# A minibinder against NADH-quinone oxidoreductase subunit F

A methionine projects from a helix of NADH-quinone oxidoreductase subunit F from Eubacteriales, offering a binder its flexible, nonpolar side chain. That helix, a neighbouring helix and a histidine-bearing loop form our target site.

Target sequence: MAKISVEVCAGTHCVMMGSMNIIDAVHSLQELHTAHKPACEVEVVAIPCTLMCKHEEKEGPFVRVNGKLIEQAESEAVMAAIMDACIGGETA

Starting minibinder, 94 residues: SALEEVYDRLIEAFKKADGNIEEFKKEANKVLSEAEKKLSEKEMFVLLAFLANMMVKLGKAVEKGDLDKAIEFFEKMKEKHLERFEEYKKAMNN

The two are predicted to dock like this:
Amino acid sequence: MAKISVEVCAGTHCVMMGSMNIIDAVHSLQELHTAHKPACEVEVVAIPCTLMCKHEEKEGPFVRVNGKLIEQAESEAVMAAIMDACIGGETA
Amino acid sequence: SALEEVYDRLIEAFKKADGNIEEFKKEANKVLSEAEKKLSEKEMFVLLAFLANMMVKLGKAVEKGDLDKAIEFFEKMKEKHLERFEEYKKAMNN
Repeated sequence: MAKISVEVCAGTHCVMMGSMNIIDAVHSLQELHTAHKPACEVEVVAIPCTLMCKHEEKEGPFVRVNGKLIEQAESEAVMAAIMDACIGGETA
Repeated sequence: SALEEVYDRLIEAFKKADGNIEEFKKEANKVLSEAEKKLSEKEMFVLLAFLANMMVKLGKAVEKGDLDKAIEFFEKMKEKHLERFEEYKKAMNN
């Protein structure tokens, strides 16, 4: 079964920008997968601040889906990246 | 479309639950079990990803007592997700 790795920045600034909503959404997806047959497994971890907003002038929240960085992440964009990873990204 | 009907049934279940998130989850699982028989595993994954995101936001709105706004948000997000899903469906079928 394919695993999709989601890393969410849990630094104070990213949390204020809404990163916890992203973590909650991925956790909700994992709960629904327990009740139904999942095509892919999703793992989510909160990671410490990467300092991108301070050193690289990038704006959070920062999320990586299978290593691919999403800046200014919203839960909808993260879910879309998860769907792309599971389906093979053919929509590009 | 079949997926639009599933979203419509989910919205109706939310309205019927009238702020009871546990009752909404119960009815939603019935809708999802029926959809699982008609949708591919990849289509089902897309539907679950949409619902997962919506449950978090709907739960927060219900806690604040903003049920009417929650329904409006659900319907707005349904439209966005149907557009995205149609693009995935085209790629999966041809």

All structures and effects of sequence changes here are computed, not measured. Binder helix 3 lies along the site, flanked by helices 2 and 4. Each candidate is made from and compared with the parent sequence, the best design so far. Target residues are always labelled as such; all others belong to the binder.

## Helix 3 along the site

Candidate 1 makes the substitution F45E, replacing a ring that rests against target H33, V42, I82, M83 and C86. F45E is predicted to render the binder far more potent, and it is carried forward. The glutamate hydrogen-bonds to target H33 and the backbone of target A39, while touching target C86 and I87. This corner probably rewards a side chain that can satisfy its polar groups, despite the hydrophobic residues nearby.

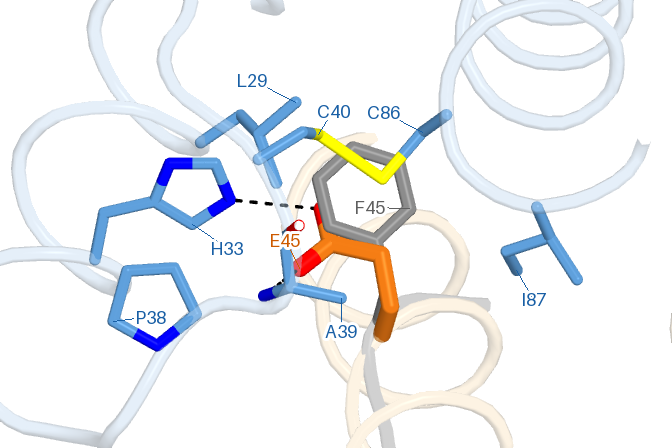
F45E beside target H33, A39, C86 and I87, with the old side chain gray, the new one orange and target residues blue. Only one of the repeated predictions is pictured each time, with dashes for its possible hydrogen bonds; only those that persist from model to model count as bonds in the text.

Candidate 2, V56H, changes a valine lying against target N21, D24 and A25. In its presence, modelled binding appears diminished, so the valine stays. Histidine loses target A25, and A49 loses target M79, suggesting that the ring fits less snugly than a compact side chain.

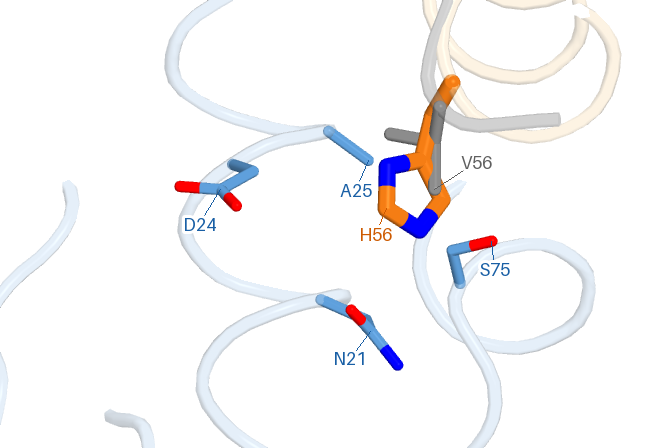
V56H near target N21, D24 and A25.

Candidate 3 combines E5R, N53D and A91K. Only N53 has steady target contacts, hydrogen-bonding to target S75 and touching target M79. The set is expected to leave binding about as it is, and is not kept. Aspartate preserves both interactions and the other positions stay clear of the target, which may explain the tie.

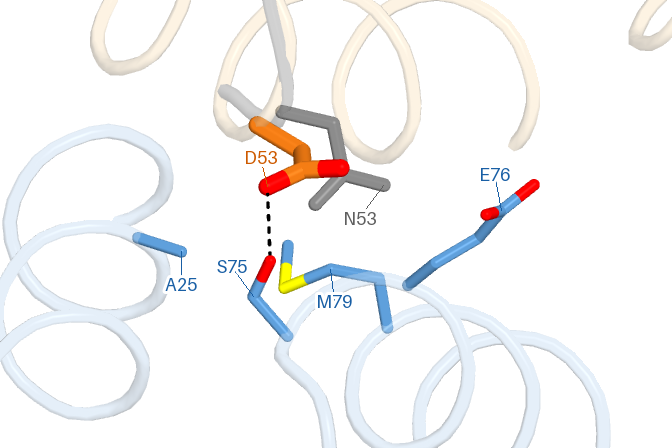
N53D near target S75, E76 and M79.

Candidate 4 joins N53D with D18N, in a loop outside the interface, and L51V, where leucine touches target L32. Following these substitutions, the target is predicted to be bound better, and all three enter the parent sequence.

V51 still touches target L32. D53 keeps the hydrogen bond to target S75 but approaches the like charge of target E76. Meanwhile, K57 gains a hydrogen bond to target S75 and a salt bridge to target E76, against which F73 also settles. These gains plausibly outweigh the repulsion, though no single substitution can be credited.

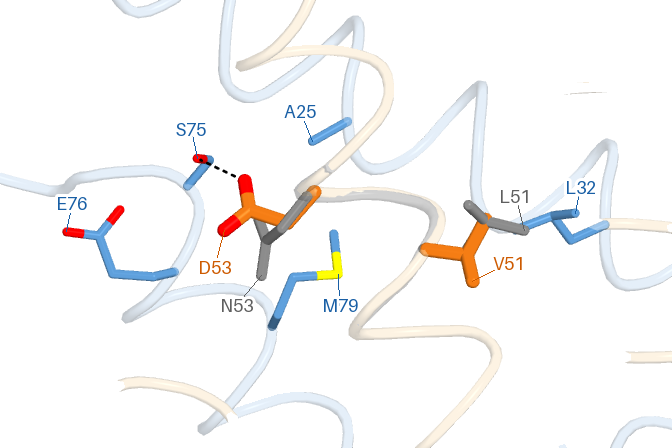
N53D and L51V with target L32, S75 and E76.

## The ends of helix 3 and the helix 4 flank

Candidate 5 carries E41D, K60R and K80R. E41 grazes target loop residues K37, P38 and A39, K60 leans on target N21, and K80 has no steady target partner. Together they render the binder neither more nor less potent in the prediction, and the parent sequence stands. Each preserves its charge and changes contacts little, the likely reason.

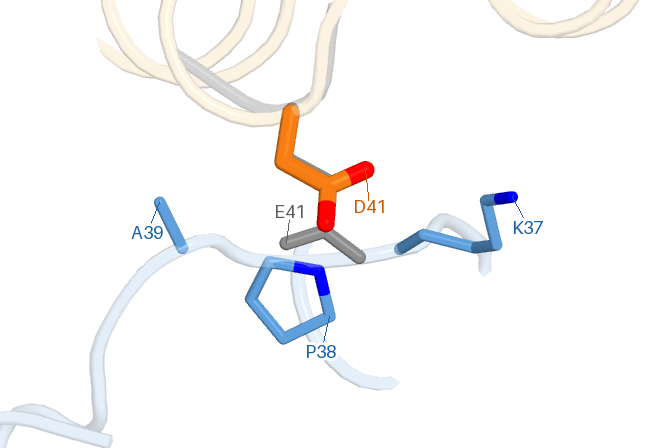
E41D beside target K37, P38 and A39.

Candidate 6 groups K60R with F73L and L82I on helix 4. K60 touches target N21 and F73 touches target E76, while L82 lies outside the interface. With these substitutions, computed binding appears diminished, and they are dropped. R60 hydrogen-bonds to target N21, but L73 misses target E76 and H81 loses target M83. Either loss could matter; this candidate alone cannot assign the cause.

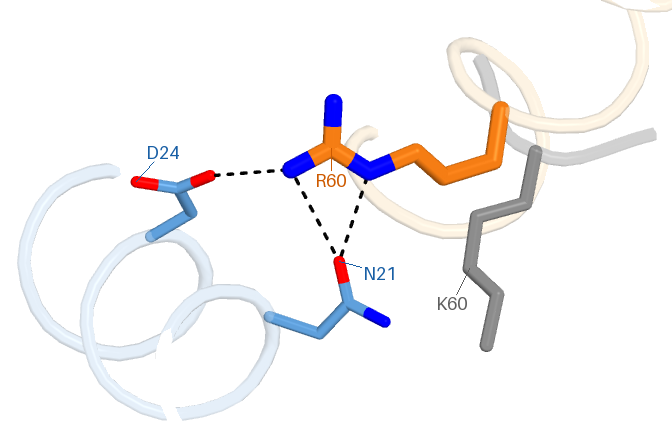
K60R near target N21 and D24.

Candidate 7 combines E41D, at the fringe of the target loop, with E27Q and E83K, at positions without lasting target contact. The combination is expected to leave binding much the same, and is not retained. D41 only brushes target A39 and the others remain unengaged, so the altered charges probably lie too far away to matter.

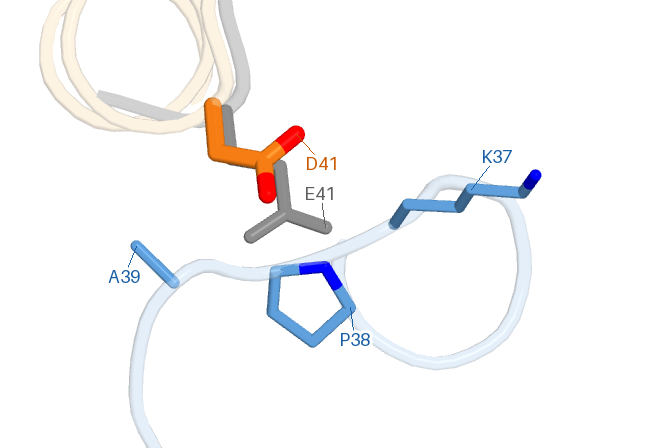
E41D and target loop residues K37, P38 and A39.

Candidate 8 isolates K60R, opposite target N21. Following it, the target is predicted to be bound about as well as by the parent sequence, which keeps its lysine. Arginine rests on the same asparagine, so either long, positive side chain seems to serve.

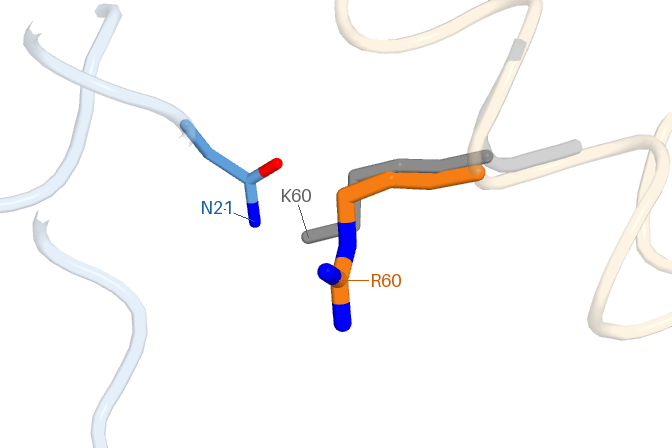
K60R beside target N21.

Candidate 9 isolates F73L, replacing the ring against target E76. This renders the modelled binder less potent, and F73 stays. Leucine makes no steady target contact, and gains elsewhere do not compensate. Phenylalanine's reach probably matters, which could also account for candidate 6.

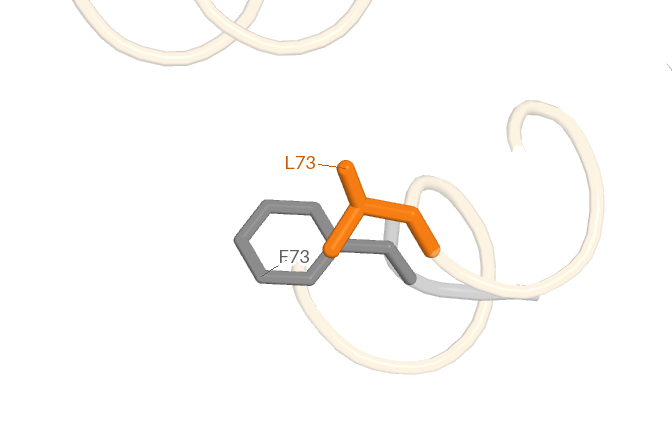
F73L, with the old binder overlaid on the new pose and no target residue near enough to draw.

## Facing the target's methionines and loop

Candidate 10 brings together A49W, V51M and K60Y. A49 sits against target M79 and M83, V51 against target L32, and K60 against target N21. In their presence, predicted binding appears greatly diminished, and none is kept. W49 hydrogen-bonds to the backbone of target M79 and Y60 to target N21, but M51 hardly reaches target L32 and K57 loses its salt bridge. Tryptophan may wedge the helices apart, although its effect is not isolated.

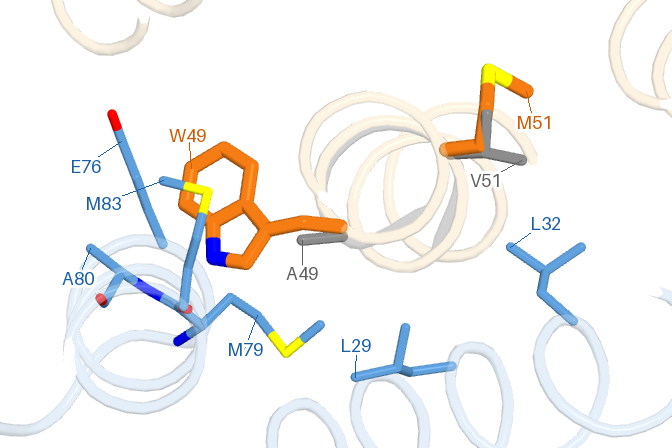
A49W and V51M with target L32, M79, A80 and M83.

Candidate 11, V46W, changes another neighbour of target M83. It is expected to weaken binding sharply, and is discarded. Tryptophan still touches the methionine, but Y88 loses both its contact there and its hydrogen bond to the backbone of target D84. The large ring likely crowds out a useful neighbour.

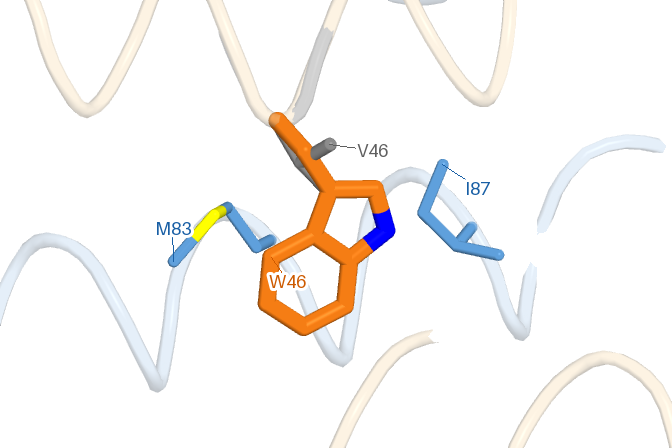
V46W beside target M83 and I87.

Candidate 12 is E41D alone, where glutamate skims target K37, P38 and A39. Following this change, the target is predicted to be bound about equally well, and E41 remains. Aspartate grazes only target A39, suggesting that these glancing contacts contribute little.

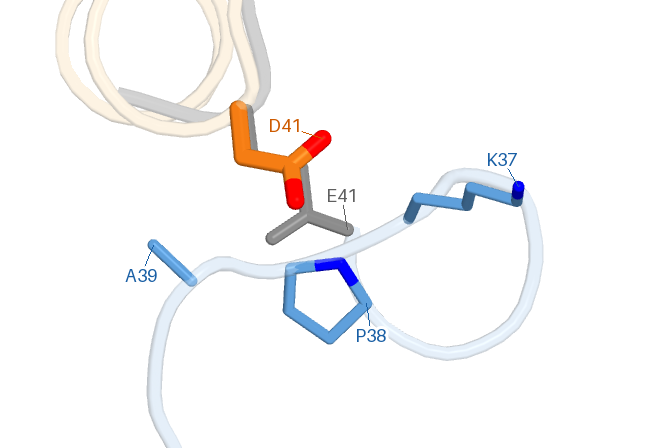
E41D next to target K37, P38 and A39.

## Around target E76

Candidate 13, K57Y, replaces the lysine that hydrogen-bonds to target S75 and pairs with target E76. It is predicted to render the binder less potent, so K57 stays. Tyrosine holds neither partner, and a new salt bridge from K80 to target E76 apparently falls short. The positive charge may be most useful at position 57, a helical turn from D53.

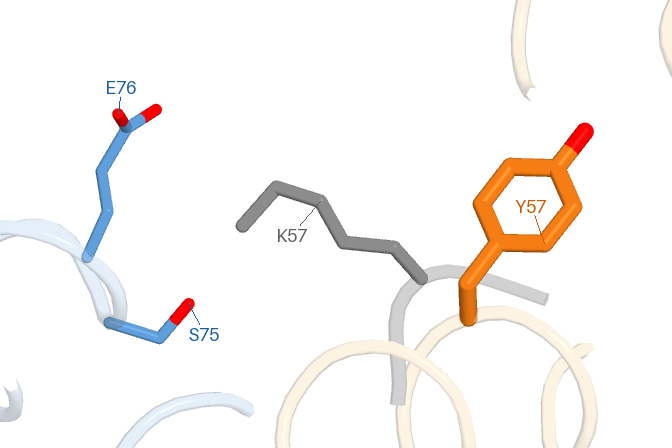
K57Y with target S75 and E76.

Candidate 14 is K80R alone, at a lysine with no steady target contact in the parent sequence. In its presence, computed binding appears unaffected, and it is not adopted. Arginine also finds no partner and carries the same charge, presumably leaving the interface undisturbed.

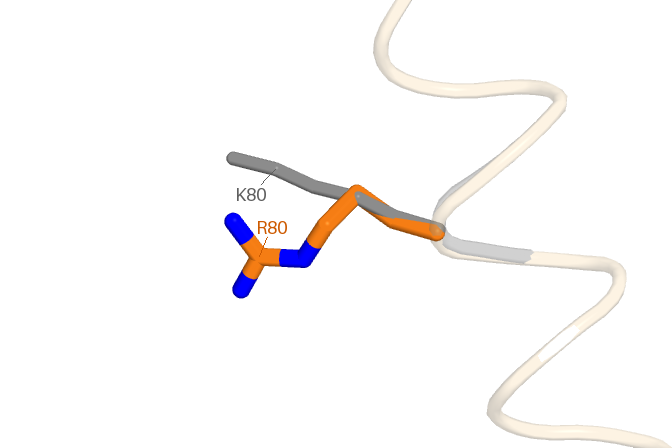
K80R, with no target residue close enough to draw.

## The middle of helix 3

Candidate 15 combines A52T, F73I and R84Y. A52 nestles against target S28 and L29, F73 touches target E76, and R84 forms a salt bridge with target D84. The set is expected to weaken binding greatly, and is rejected. The binder cannot be placed reliably on the target, so no contacts explain the result. Crowding, a lost ring and a lost charge are all possible causes.

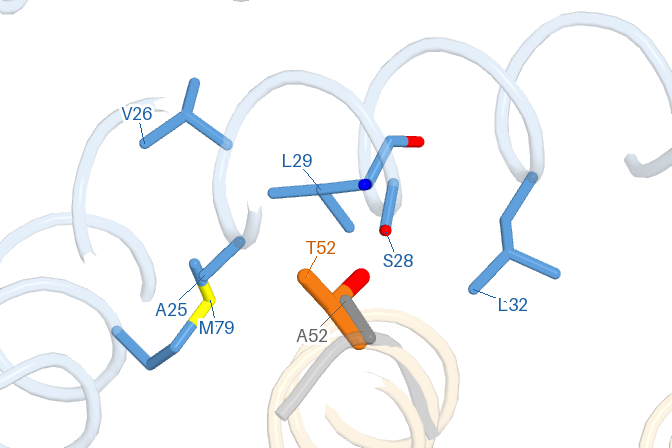
A52T, with the variant overlaid on the parent's pose, near target A25, S28, L29 and M79.

Candidate 16 applies A49Y to the alanine facing target M79 and M83. Following it, the target is predicted to be bound far worse, and A49 stays. Tyrosine keeps both contacts and adds target L29 and I82, so lost contacts are not the explanation. More likely the space is too tight for a ring, consistent with candidate 10.

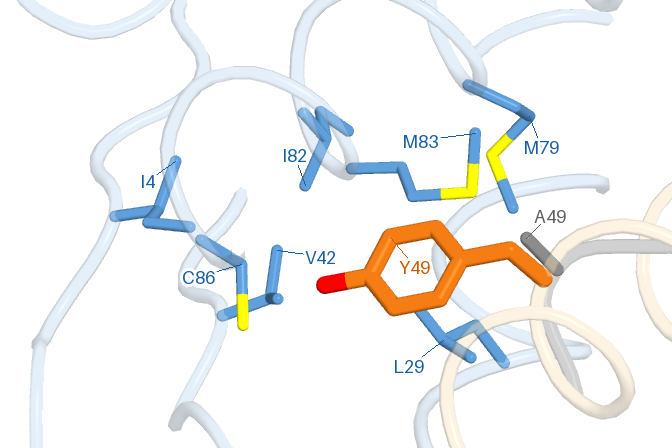
A49Y among target L29, M79, I82 and M83.

Candidate 17 applies A52V to the alanine against target S28 and L29. It renders the binder far less potent in the prediction, and is not kept. Valine additionally reaches target A25 and M79, but neighbouring D53 loses its hydrogen bond to target S75. A branched side chain probably shifts the helix out of place, as threonine might in candidate 15.

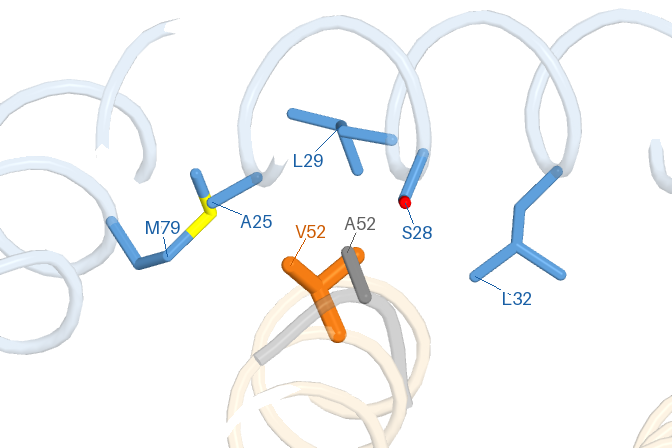
A52V among target A25, S28, L29 and M79.

## The whole interface

The best design is candidate 4, carrying D18N, F45E, L51V and N53D. It is predicted to bind far better than the starting design, and its interface is modelled with confidence.

Final sequence: SALEEVYDRLIEAFKKANGNIEEFKKEANKVLSEAEKKLSEKEMEVLLAFVADMMVKLGKAVEKGDLDKAIEFFEKMKEKHLERFEEYKKAMNN

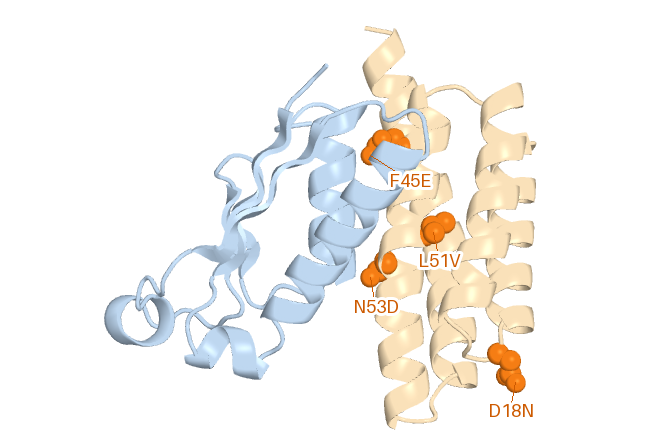
The final complex, with the target pale blue, the binder pale orange and side chains that differ from the start as orange spheres.

The predictions favor compact side chains along the centre of helix 3: alanine at 49 against the target's methionines, alanine at 52 against target S28 and L29, and valine at 46 and 56. Around this core they favor glutamate at 45 for target H33 and the loop backbone, lysine at 57 for target S75 and E76, and phenylalanine at 73 to reach target E76. Further modelled support comes from D53 at target S75, E36 at target H36, and R84 and Y88 at target D84, though none is tested alone.

Positions 41, 60 and 80 tolerate the charge-preserving swaps tried, without predicted gain. The changes to avoid are removing the charge at 57, trading the ring at 73 for a shorter side chain and, above all, adding bulk at 46, 49 or 52, even when the larger residue touches more of the target.